A proline followed by a leucine and a valine formed a distinctive nonpolar stretch in one loop of the target, a DUF4830 domain-containing protein from Exiguobacterium. A series of variants of a 91-residue minibinder was ranked against this protein.

Target sequence: MWKRIGIIVCALLLAACSNESEQPAPTLEADAKVAKAYLEEQGYDVVSYEGDRTLSFEKADLLELPTRSTWEVQTTPPDAYIGRDIRQEHFIVRNHPLGQANVFVMMVDGEIIGGTSFPDSAEPLVGSAYSLDGKTAEELHPDYMEWRSEWEAKYSE

Starting binder sequence: QSLPDLPPELKERALKIAVYRQYAIKGSGAALSQEELVAIVRVFLKNFYPEKPEAAKERAIEKLKELAGDEIKDPNEAFAVMKEALADVTQ

Predicted starting complex, target first:
């Protein structure tokens, strides 16, 4: 009995050490692990995990803020993700192009598809939206007004 | 490019993004207090309308307080309230 109890405890501890024993809701924890590893691979120092949320959007939302600004800074087109659940994993990081920053890692079905960022500051930031690596839409699209016109035409149809 | 020289549309875009950013920081189901809404608008006016008279900016802040009440849960409502409060300053 005591030896059987010890084996069970070791197995449960190994499952907990392999991260969060509740496998029925592991996507939250699994997605956070994947996102953290990705951020570390980019050279960012993860300071804290701030939680998650799930968002979805419709095609018309691509013409309005905030959804338009989110997708304007992504390298992946939004088309495949219309109406889908997008998980956002929120971290505070250092050694980011914006300094210490909030980052939101966007994920679908356990895969990273993009993200956003902004400086971690006590004073509210009022300024541009940023990609995961701290770039604005204007930086990513040098002919931004022309690019934006094509965007509006595409998502108005 | 200097922030005050931006077209009004881009200034307004920056304000809307800032509003949604503050709700995202606080997390799901959060509300922004009147104090938090005022802080956003003060930074907005500082960055994008530094040349406007301080008395006009303070009138916009007082109008914002009247429209916002104690708190706002909906980012779209918060942005709409801010736009209304700022109308006389931003033309």
């Amino acid at each position: 009995m005591w030896k059987r109890i010890g084996i069970i405890v070791c197995a449960l501890l190994l499952a907990a050490c392999s991260n969060e024993s509740e496998q029925p809701a592991p996507t939250l924890e699994a997605d956070a692990k994947v996102a953290k590893a990705y951020l570390e691979e980019q050279g960012y120092d993860v300071v804290s995990y701030e939680g998650d949320r799930t968002l979805s959007f419709e095609k018309a939302d691509l013409l309005e803020l905030p959804t338009r600004s989110t997708w304007e800074v992504q390298t992946t087109p939004p088309d495949a993700y219309i109406g889908r659940d997008i998980r956002q994993e929120h971290f505070i990081v250092r050694n980011h192009p914006l300094g210490q920053a909030n980052v939101f890692v966007m994920m679908v079905d356990g895969e990273i598809i993009g993200g956003t960022s902004f400086p971690d500051s006590a004073e509210p930031l009022v300024g541009s939206a940023y990609s995961l690596d701290g770039k604005t839409a204007e930086e990513l699209h040098p002919d931004y007004m022309e690019w934006r016109s094509e965007w509006e035409a595409k998502y108005s149809e | 490019q200097s922030l005050p020289d931006l077209p009004p549309e881009l200034k307004e875009r920056a304000l809307k993004i800032a509003v949604y950013r503050q709700y995202a920081i606080k997390g799901s189901g959060a509300a922004l207090s009147q104090e938090e809404l005022v802080a956003i608008v003060r930074v907005f006016l500082k960055n994008f309308y530094p040349e406007k008279p301080e008395a006009a900016k303070e009138r916009a802040i007082e109008k914002l307080k009247e429209l916002a009440g104690d708190e706002i849960k909906d980012p779209n409502e918060a942005f709409a309230v801010m736009k209304e409060a700022l109308a006389d300053v931003t033309q």

All structures, and every gain or loss in binding, were computed predictions that no measurement confirmed. Each candidate was made by substitution in the current lead, the best binder up to that point, and was compared with it.

## Candidate 1: V43→E

V43→E, in the binder's second helix, was predicted to be damaging. It replaced a small nonpolar side chain with a charged one, but neither version could be placed reliably on the target, so no contact explained the loss.

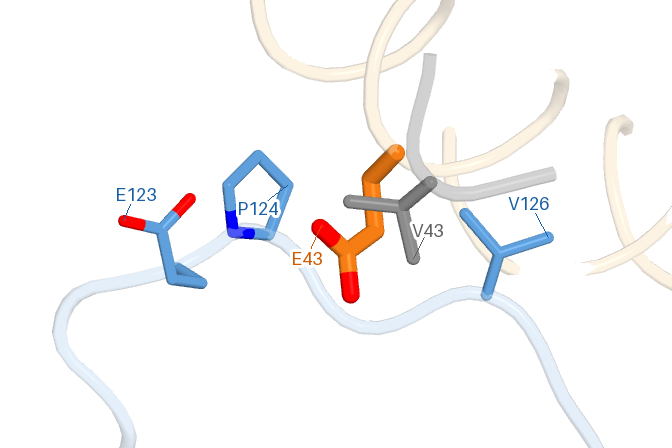
V43→E, with the old side chain in gray, the new one in orange, and target residues E123, P124 and V126 in blue. In every panel, a dashed line is a polar contact in that particular model; only those that persist from model to model count as bonds in the text.

## Candidate 2: Q22→M

With Q22→M in the first helix, predicted affinity fell. Methionine lacks the hydrogen-bonding amide of glutamine, although without a dependable model of the complex the role of that amide remained unknown.

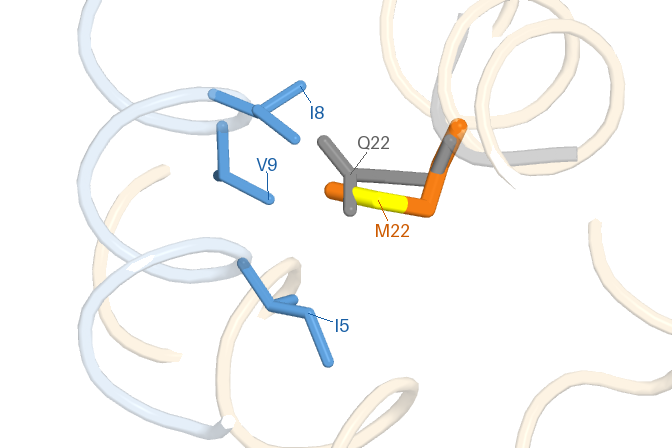
Q22→M, shown with target residues I5, I8 and V9.

## Candidate 3: I40→A

I40→A decreased predicted affinity. Alanine removed most of a hydrophobic side chain from the second helix, but the binding mode was too uncertain to show what packing, if any, went with it.

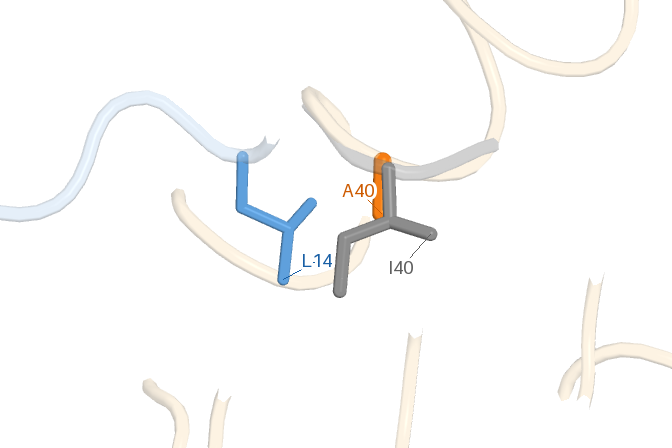
I40→A, shown with target residue L14.

## Candidate 4: R21→L

The first-helix substitution R21→L was predicted to be damaging. A long, positively charged side chain became a shorter, nonpolar one, and again there was no trustworthy interface from which to infer a cause.

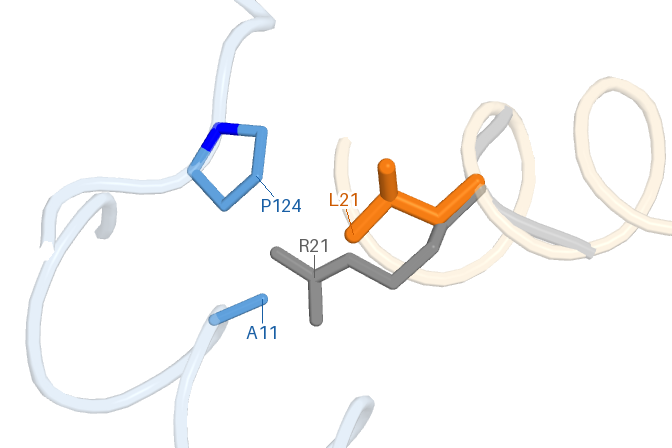
R21→L, shown with target residues A11 and P124.

## Candidate 5: A39→F

When A39→F put an aromatic ring on the second helix, predicted affinity decreased. Crowding was one possible reason, but the binder's position was too poorly defined to check it.

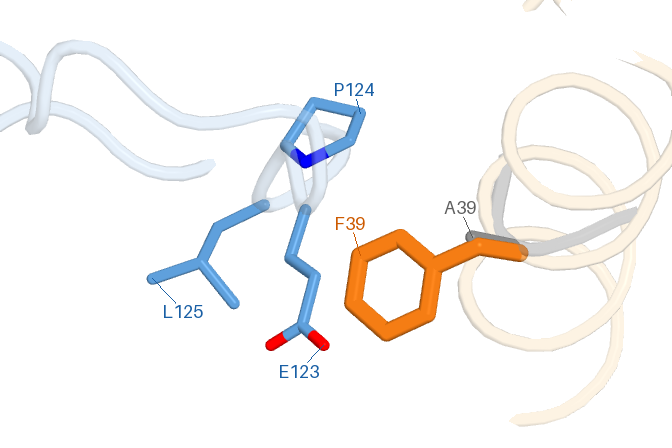
A39→F, shown with target residues E123, P124 and L125.

## Candidate 6: I25→E

After I25→E, predicted affinity fell. A carboxylate replaced a branched hydrocarbon late in the first helix, with no reliable contacts to interpret on either side of the change. The starting design remained the current lead.

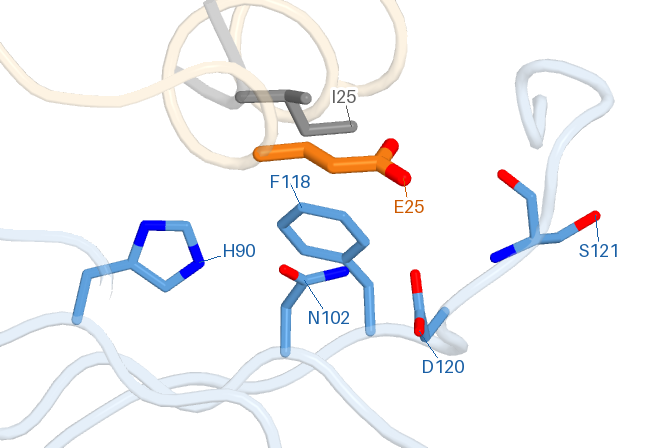
I25→E, shown with target residues H90, N102, F118, D120 and S121.

## Candidate 7: Y20→H

Y20→H was predicted to be advantageous. The binder now took up a well-defined position, with H20 of its first helix resting against P66 in a target helix. The smaller imidazole may have suited the proline ring better than tyrosine did, though the old contacts were unavailable for comparison. This candidate became the current lead.

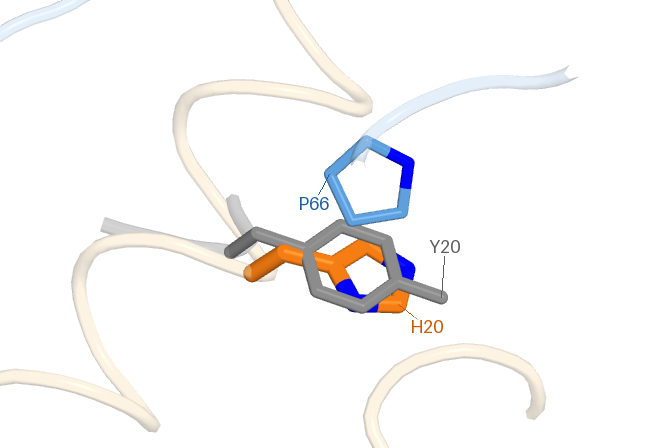
Y20→H, shown with target residue P66.

## Candidate 8: Y23→Q/N47→M

The pair Y23→Q/N47→M decreased predicted affinity. In the current lead, Y23 on the first helix had no persistent contact with the target, and N47 on the second only grazed target V126. The variant no longer docked convincingly. Such sparse contacts did not explain the result, and neither substitution could be blamed alone.

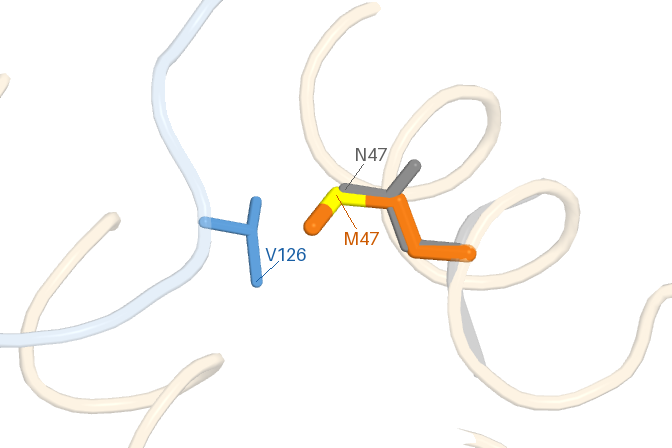
N47→M, shown with target residue V126.

## Candidate 9: A18→M

With A18→M in the first helix, predicted affinity rose. Alanine had touched only target V126, whereas methionine reached both L125 and V126. Its long, flexible side chain probably covered this nonpolar loop more completely.

Neighboring contacts shifted too. Binder R21 gained a hydrogen bond to the backbone of target G127, and binder V43 moved from target E123 and V126 onto P124. Binder N47 settled against target V126 as binder F44 left it. M18 was carried forward with H20.

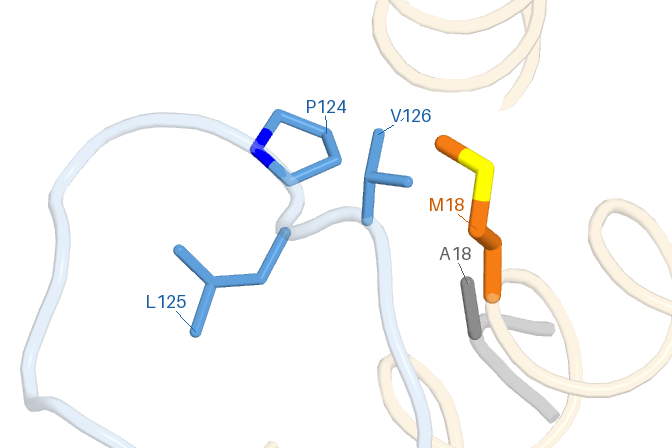
A18→M, shown with target residues P124, L125 and V126.

## Candidate 10: I25→Q

I25→Q was predicted to be severely damaging. Isoleucine had made only glancing contact with H90, N102 and F104 on the target's strands, yet the glutamine variant lost its defined binding mode. Together with the earlier glutamate result, this suggested a preference for a nonpolar residue here, although such light contacts did not account for the size of the loss.

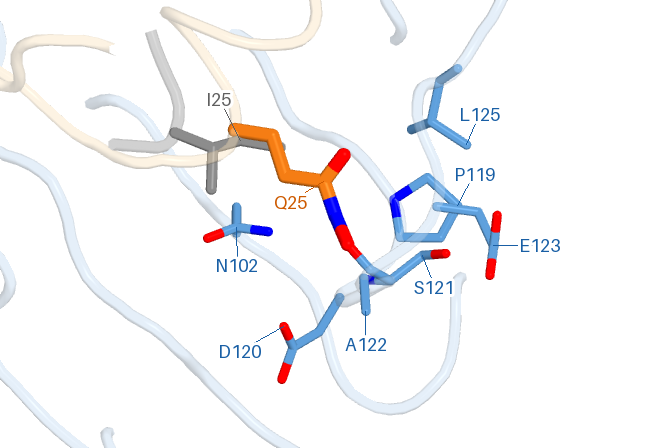
I25→Q, shown with target residues including N102, P119, D120 and L125.

## Candidate 11: Q22→F/A24→F

With Q22→F/A24→F, predicted affinity fell sharply. Binder Q22 had lain against target P124, and binder A24 against target F104. Once both first-helix positions carried phenylalanine, no reliable complex emerged. Either ring may have been too bulky for a spot already close to the target, but their effects could not be separated.

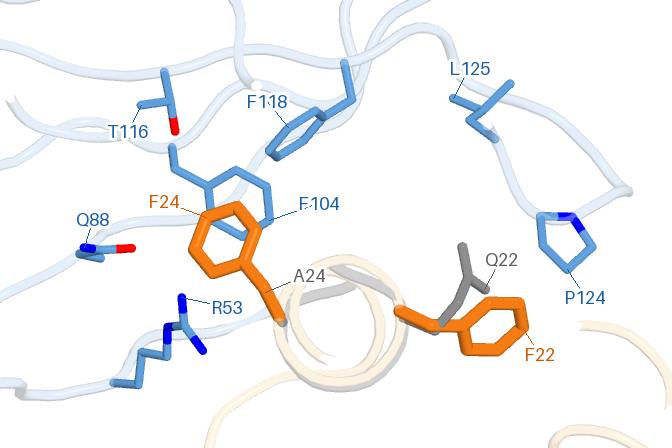
Q22→F/A24→F, shown with target residues including R53, F104, F118 and P124.

## Candidate 12: M18→L

M18→L greatly decreased predicted affinity. Methionine had spanned target L125 and V126, while the leucine variant could not be positioned with confidence. Both side chains are hydrophobic, so shape was the likelier cause. Leucine is shorter and branched, and both it and alanine may have lacked the reach of methionine.

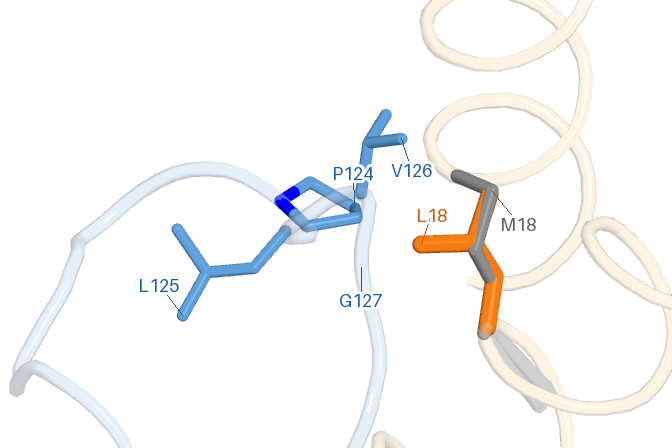
M18→L, shown with target residues P124, L125, V126 and G127.

## Candidate 13: N47→I

N47→I was predicted to be highly damaging. Asparagine had rested on target V126, and its replacement left the binder's placement uncertain. Isoleucine might seem a natural partner for valine, but branching close to the backbone may have made it a poor fit. The contacts offered no firmer explanation.

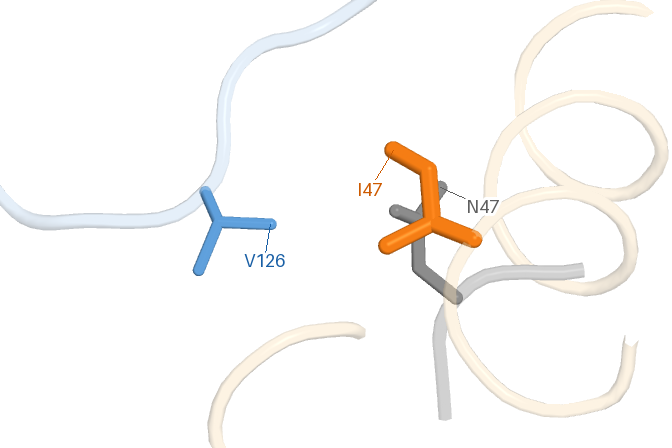
N47→I, shown with target residue V126.

## Candidate 14: R21→K

Following R21→K, predicted affinity fell steeply. Arginine had packed against target F118 and L125 and formed hydrogen bonds to the backbone of L125 and G127. Lysine kept the charge but gave no dependable docking arrangement, which implied that positive charge alone was not what this position needed.

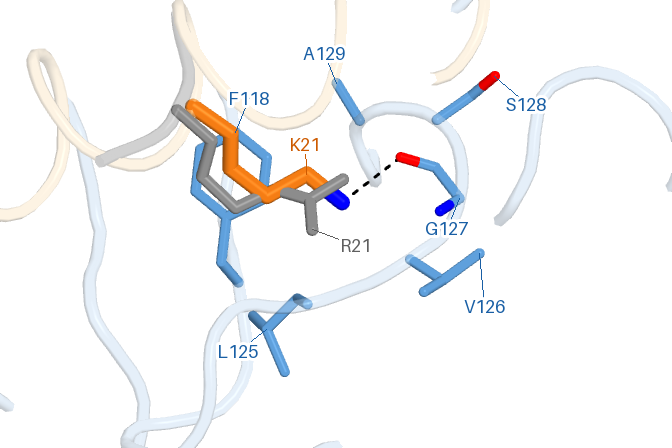
R21→K, shown with target F118 and loop residues L125 through A129.

## Candidate 15: R21→A/A39→M

Together, R21→A/A39→M decreased predicted affinity. Binder A21 still touched target F118, but the packing against L125 and the hydrogen bonds to the target backbone were gone. Binder M39 met target P124, as alanine had, and binder I25 gained contact with target N102. The reduced contact at position 21 was a plausible cause, though the paired change left this unproven.

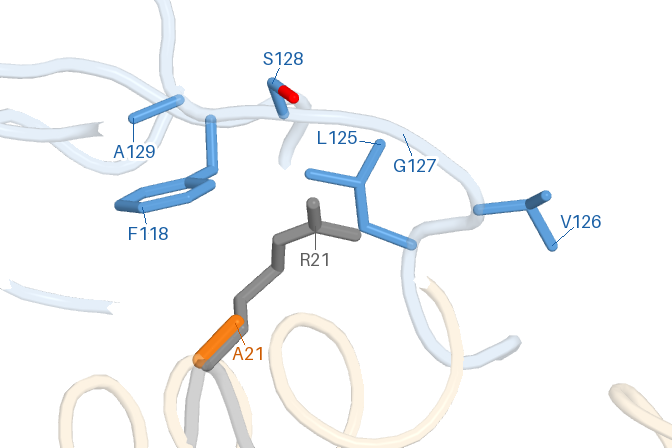
R21→A, shown with target F118 and loop residues L125 through A129.

## Candidate 16: R21→V

R21→V was predicted to be tolerated, leaving computed affinity about the same. Valine kept the packing against target F118 and L125 but gave up arginine's hydrogen bonds. The binder shifted, so that its Q22 and S28 bonded to the backbone of target L125 and D52, respectively. Binder I25 also met target N102, while binder N47 left target V126.

The new contacts may have offset those lost, and arginine was evidently replaceable. With no net gain, the current lead kept R21.

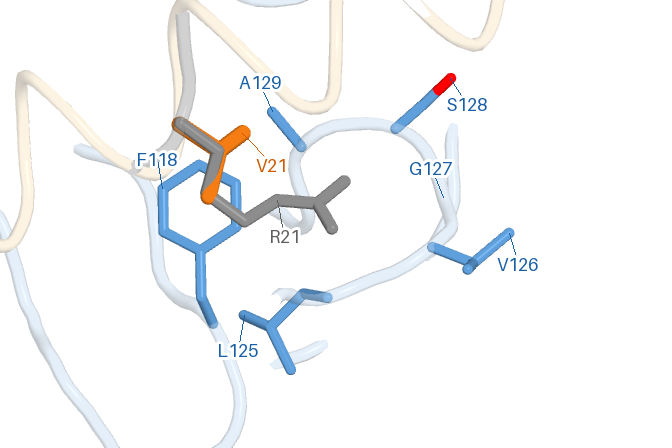
R21→V, shown with target F118 and loop residues L125 through A129.

## Candidate 17: I17→L

I17→L, in the first helix, increased predicted affinity. Isoleucine had contacted only target L65, whereas leucine also reached P66, S69 and S128. Moving the branch one carbon outward apparently let a side chain of the same size bridge the target's helix and the loop carrying S128. Elsewhere, binder I25 gained packing with target N102, and binder R13 lost it with target L65. L17 joined M18 and H20 in the current lead.

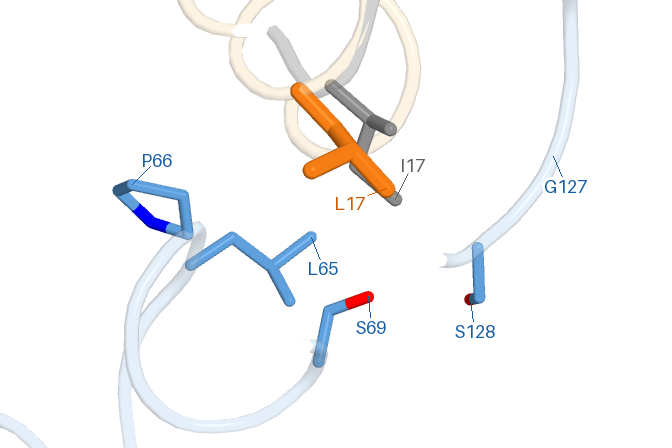
I17→L, shown with target residues L65, P66, S69, G127 and S128.

## Candidate 18: A14→Q/R21→W

A14→Q/R21→W, both in the first helix, was predicted to be advantageous. Alanine had made no lasting target contact, but glutamine formed a hydrogen bond to the backbone of target G127. Tryptophan preserved arginine's contact with target F118 and a backbone hydrogen bond at G127. It gave up the interactions with target L125 and instead packed against P66, S69 and A129.

Target L125 found other partners, as binder Q22 bonded to its backbone and binder I25 packed against both it and target F104. Binder N47 lost contact with target V126. An indole offers a broad nonpolar face and a hydrogen-bond donor, which plausibly suited this site, but neither substitution was tested alone. Both were kept.

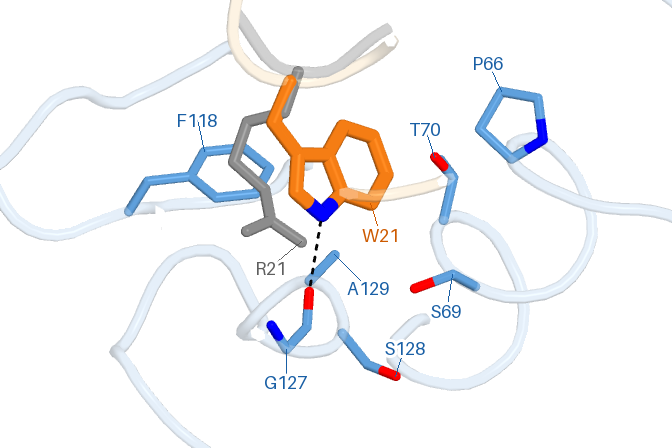
R21→W, shown with target residues including P66, S69, F118, G127 and A129.

## The best design and its interface

Candidate 18 was the best overall. It carried A14→Q/I17→L/A18→M/Y20→H/R21→W, had a confidently modelled interface, and far exceeded the starting design in predicted affinity.

Final binder sequence: QSLPDLPPELKERQLKLMVHWQYAIKGSGAALSQEELVAIVRVFLKNFYPEKPEAAKERAIEKLKELAGDEIKDPNEAFAVMKEALADVTQ

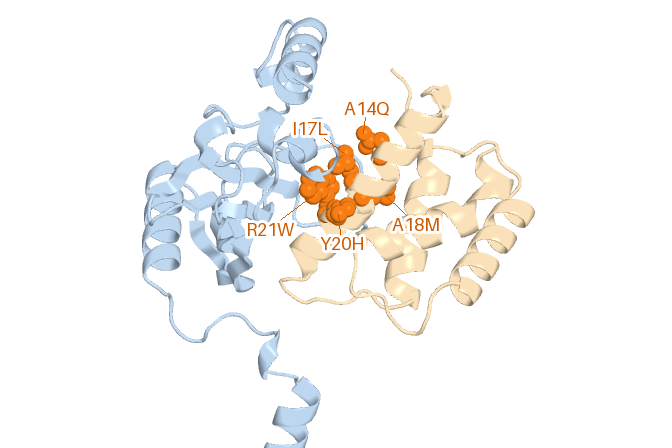
The final complex, with the target in pale blue, the binder in pale orange, and side chains that differ from the start as orange spheres.

The predictions favored a binder whose first helix linked the target surface around L65 and P66 to the target loop from P124 to A129. The clearest evidence, from single substitutions, supported leucine at binder position 17 to bridge these regions, flexible methionine at 18 to cover target L125 and V126, and histidine at 20 against target P66. Binder Q14 and W21 were favored as a pair. Along with Q22, they formed hydrogen bonds to the loop's backbone, while W21 also packed between target P66 and F118.

Around this center, the favored binder kept a small A24 and a nonpolar I25 against target F104. Its second helix gathered A39, I40 and V43 around target P124 and set F48 against target V126.

The predictions disfavored polar or acidic residues at binder position 25, lysine at 21, leucine at 18, isoleucine at 47, and paired aromatic rings at 22 and 24. On less certain structural grounds, they also argued against leucine at 21, methionine at 22, phenylalanine at 39, alanine at 40 and glutamate at 43. Overall, they favored closely fitting nonpolar shapes combined with hydrogen bonds to the target's loop backbone, and gave little support to hydrophobicity or charge for its own sake.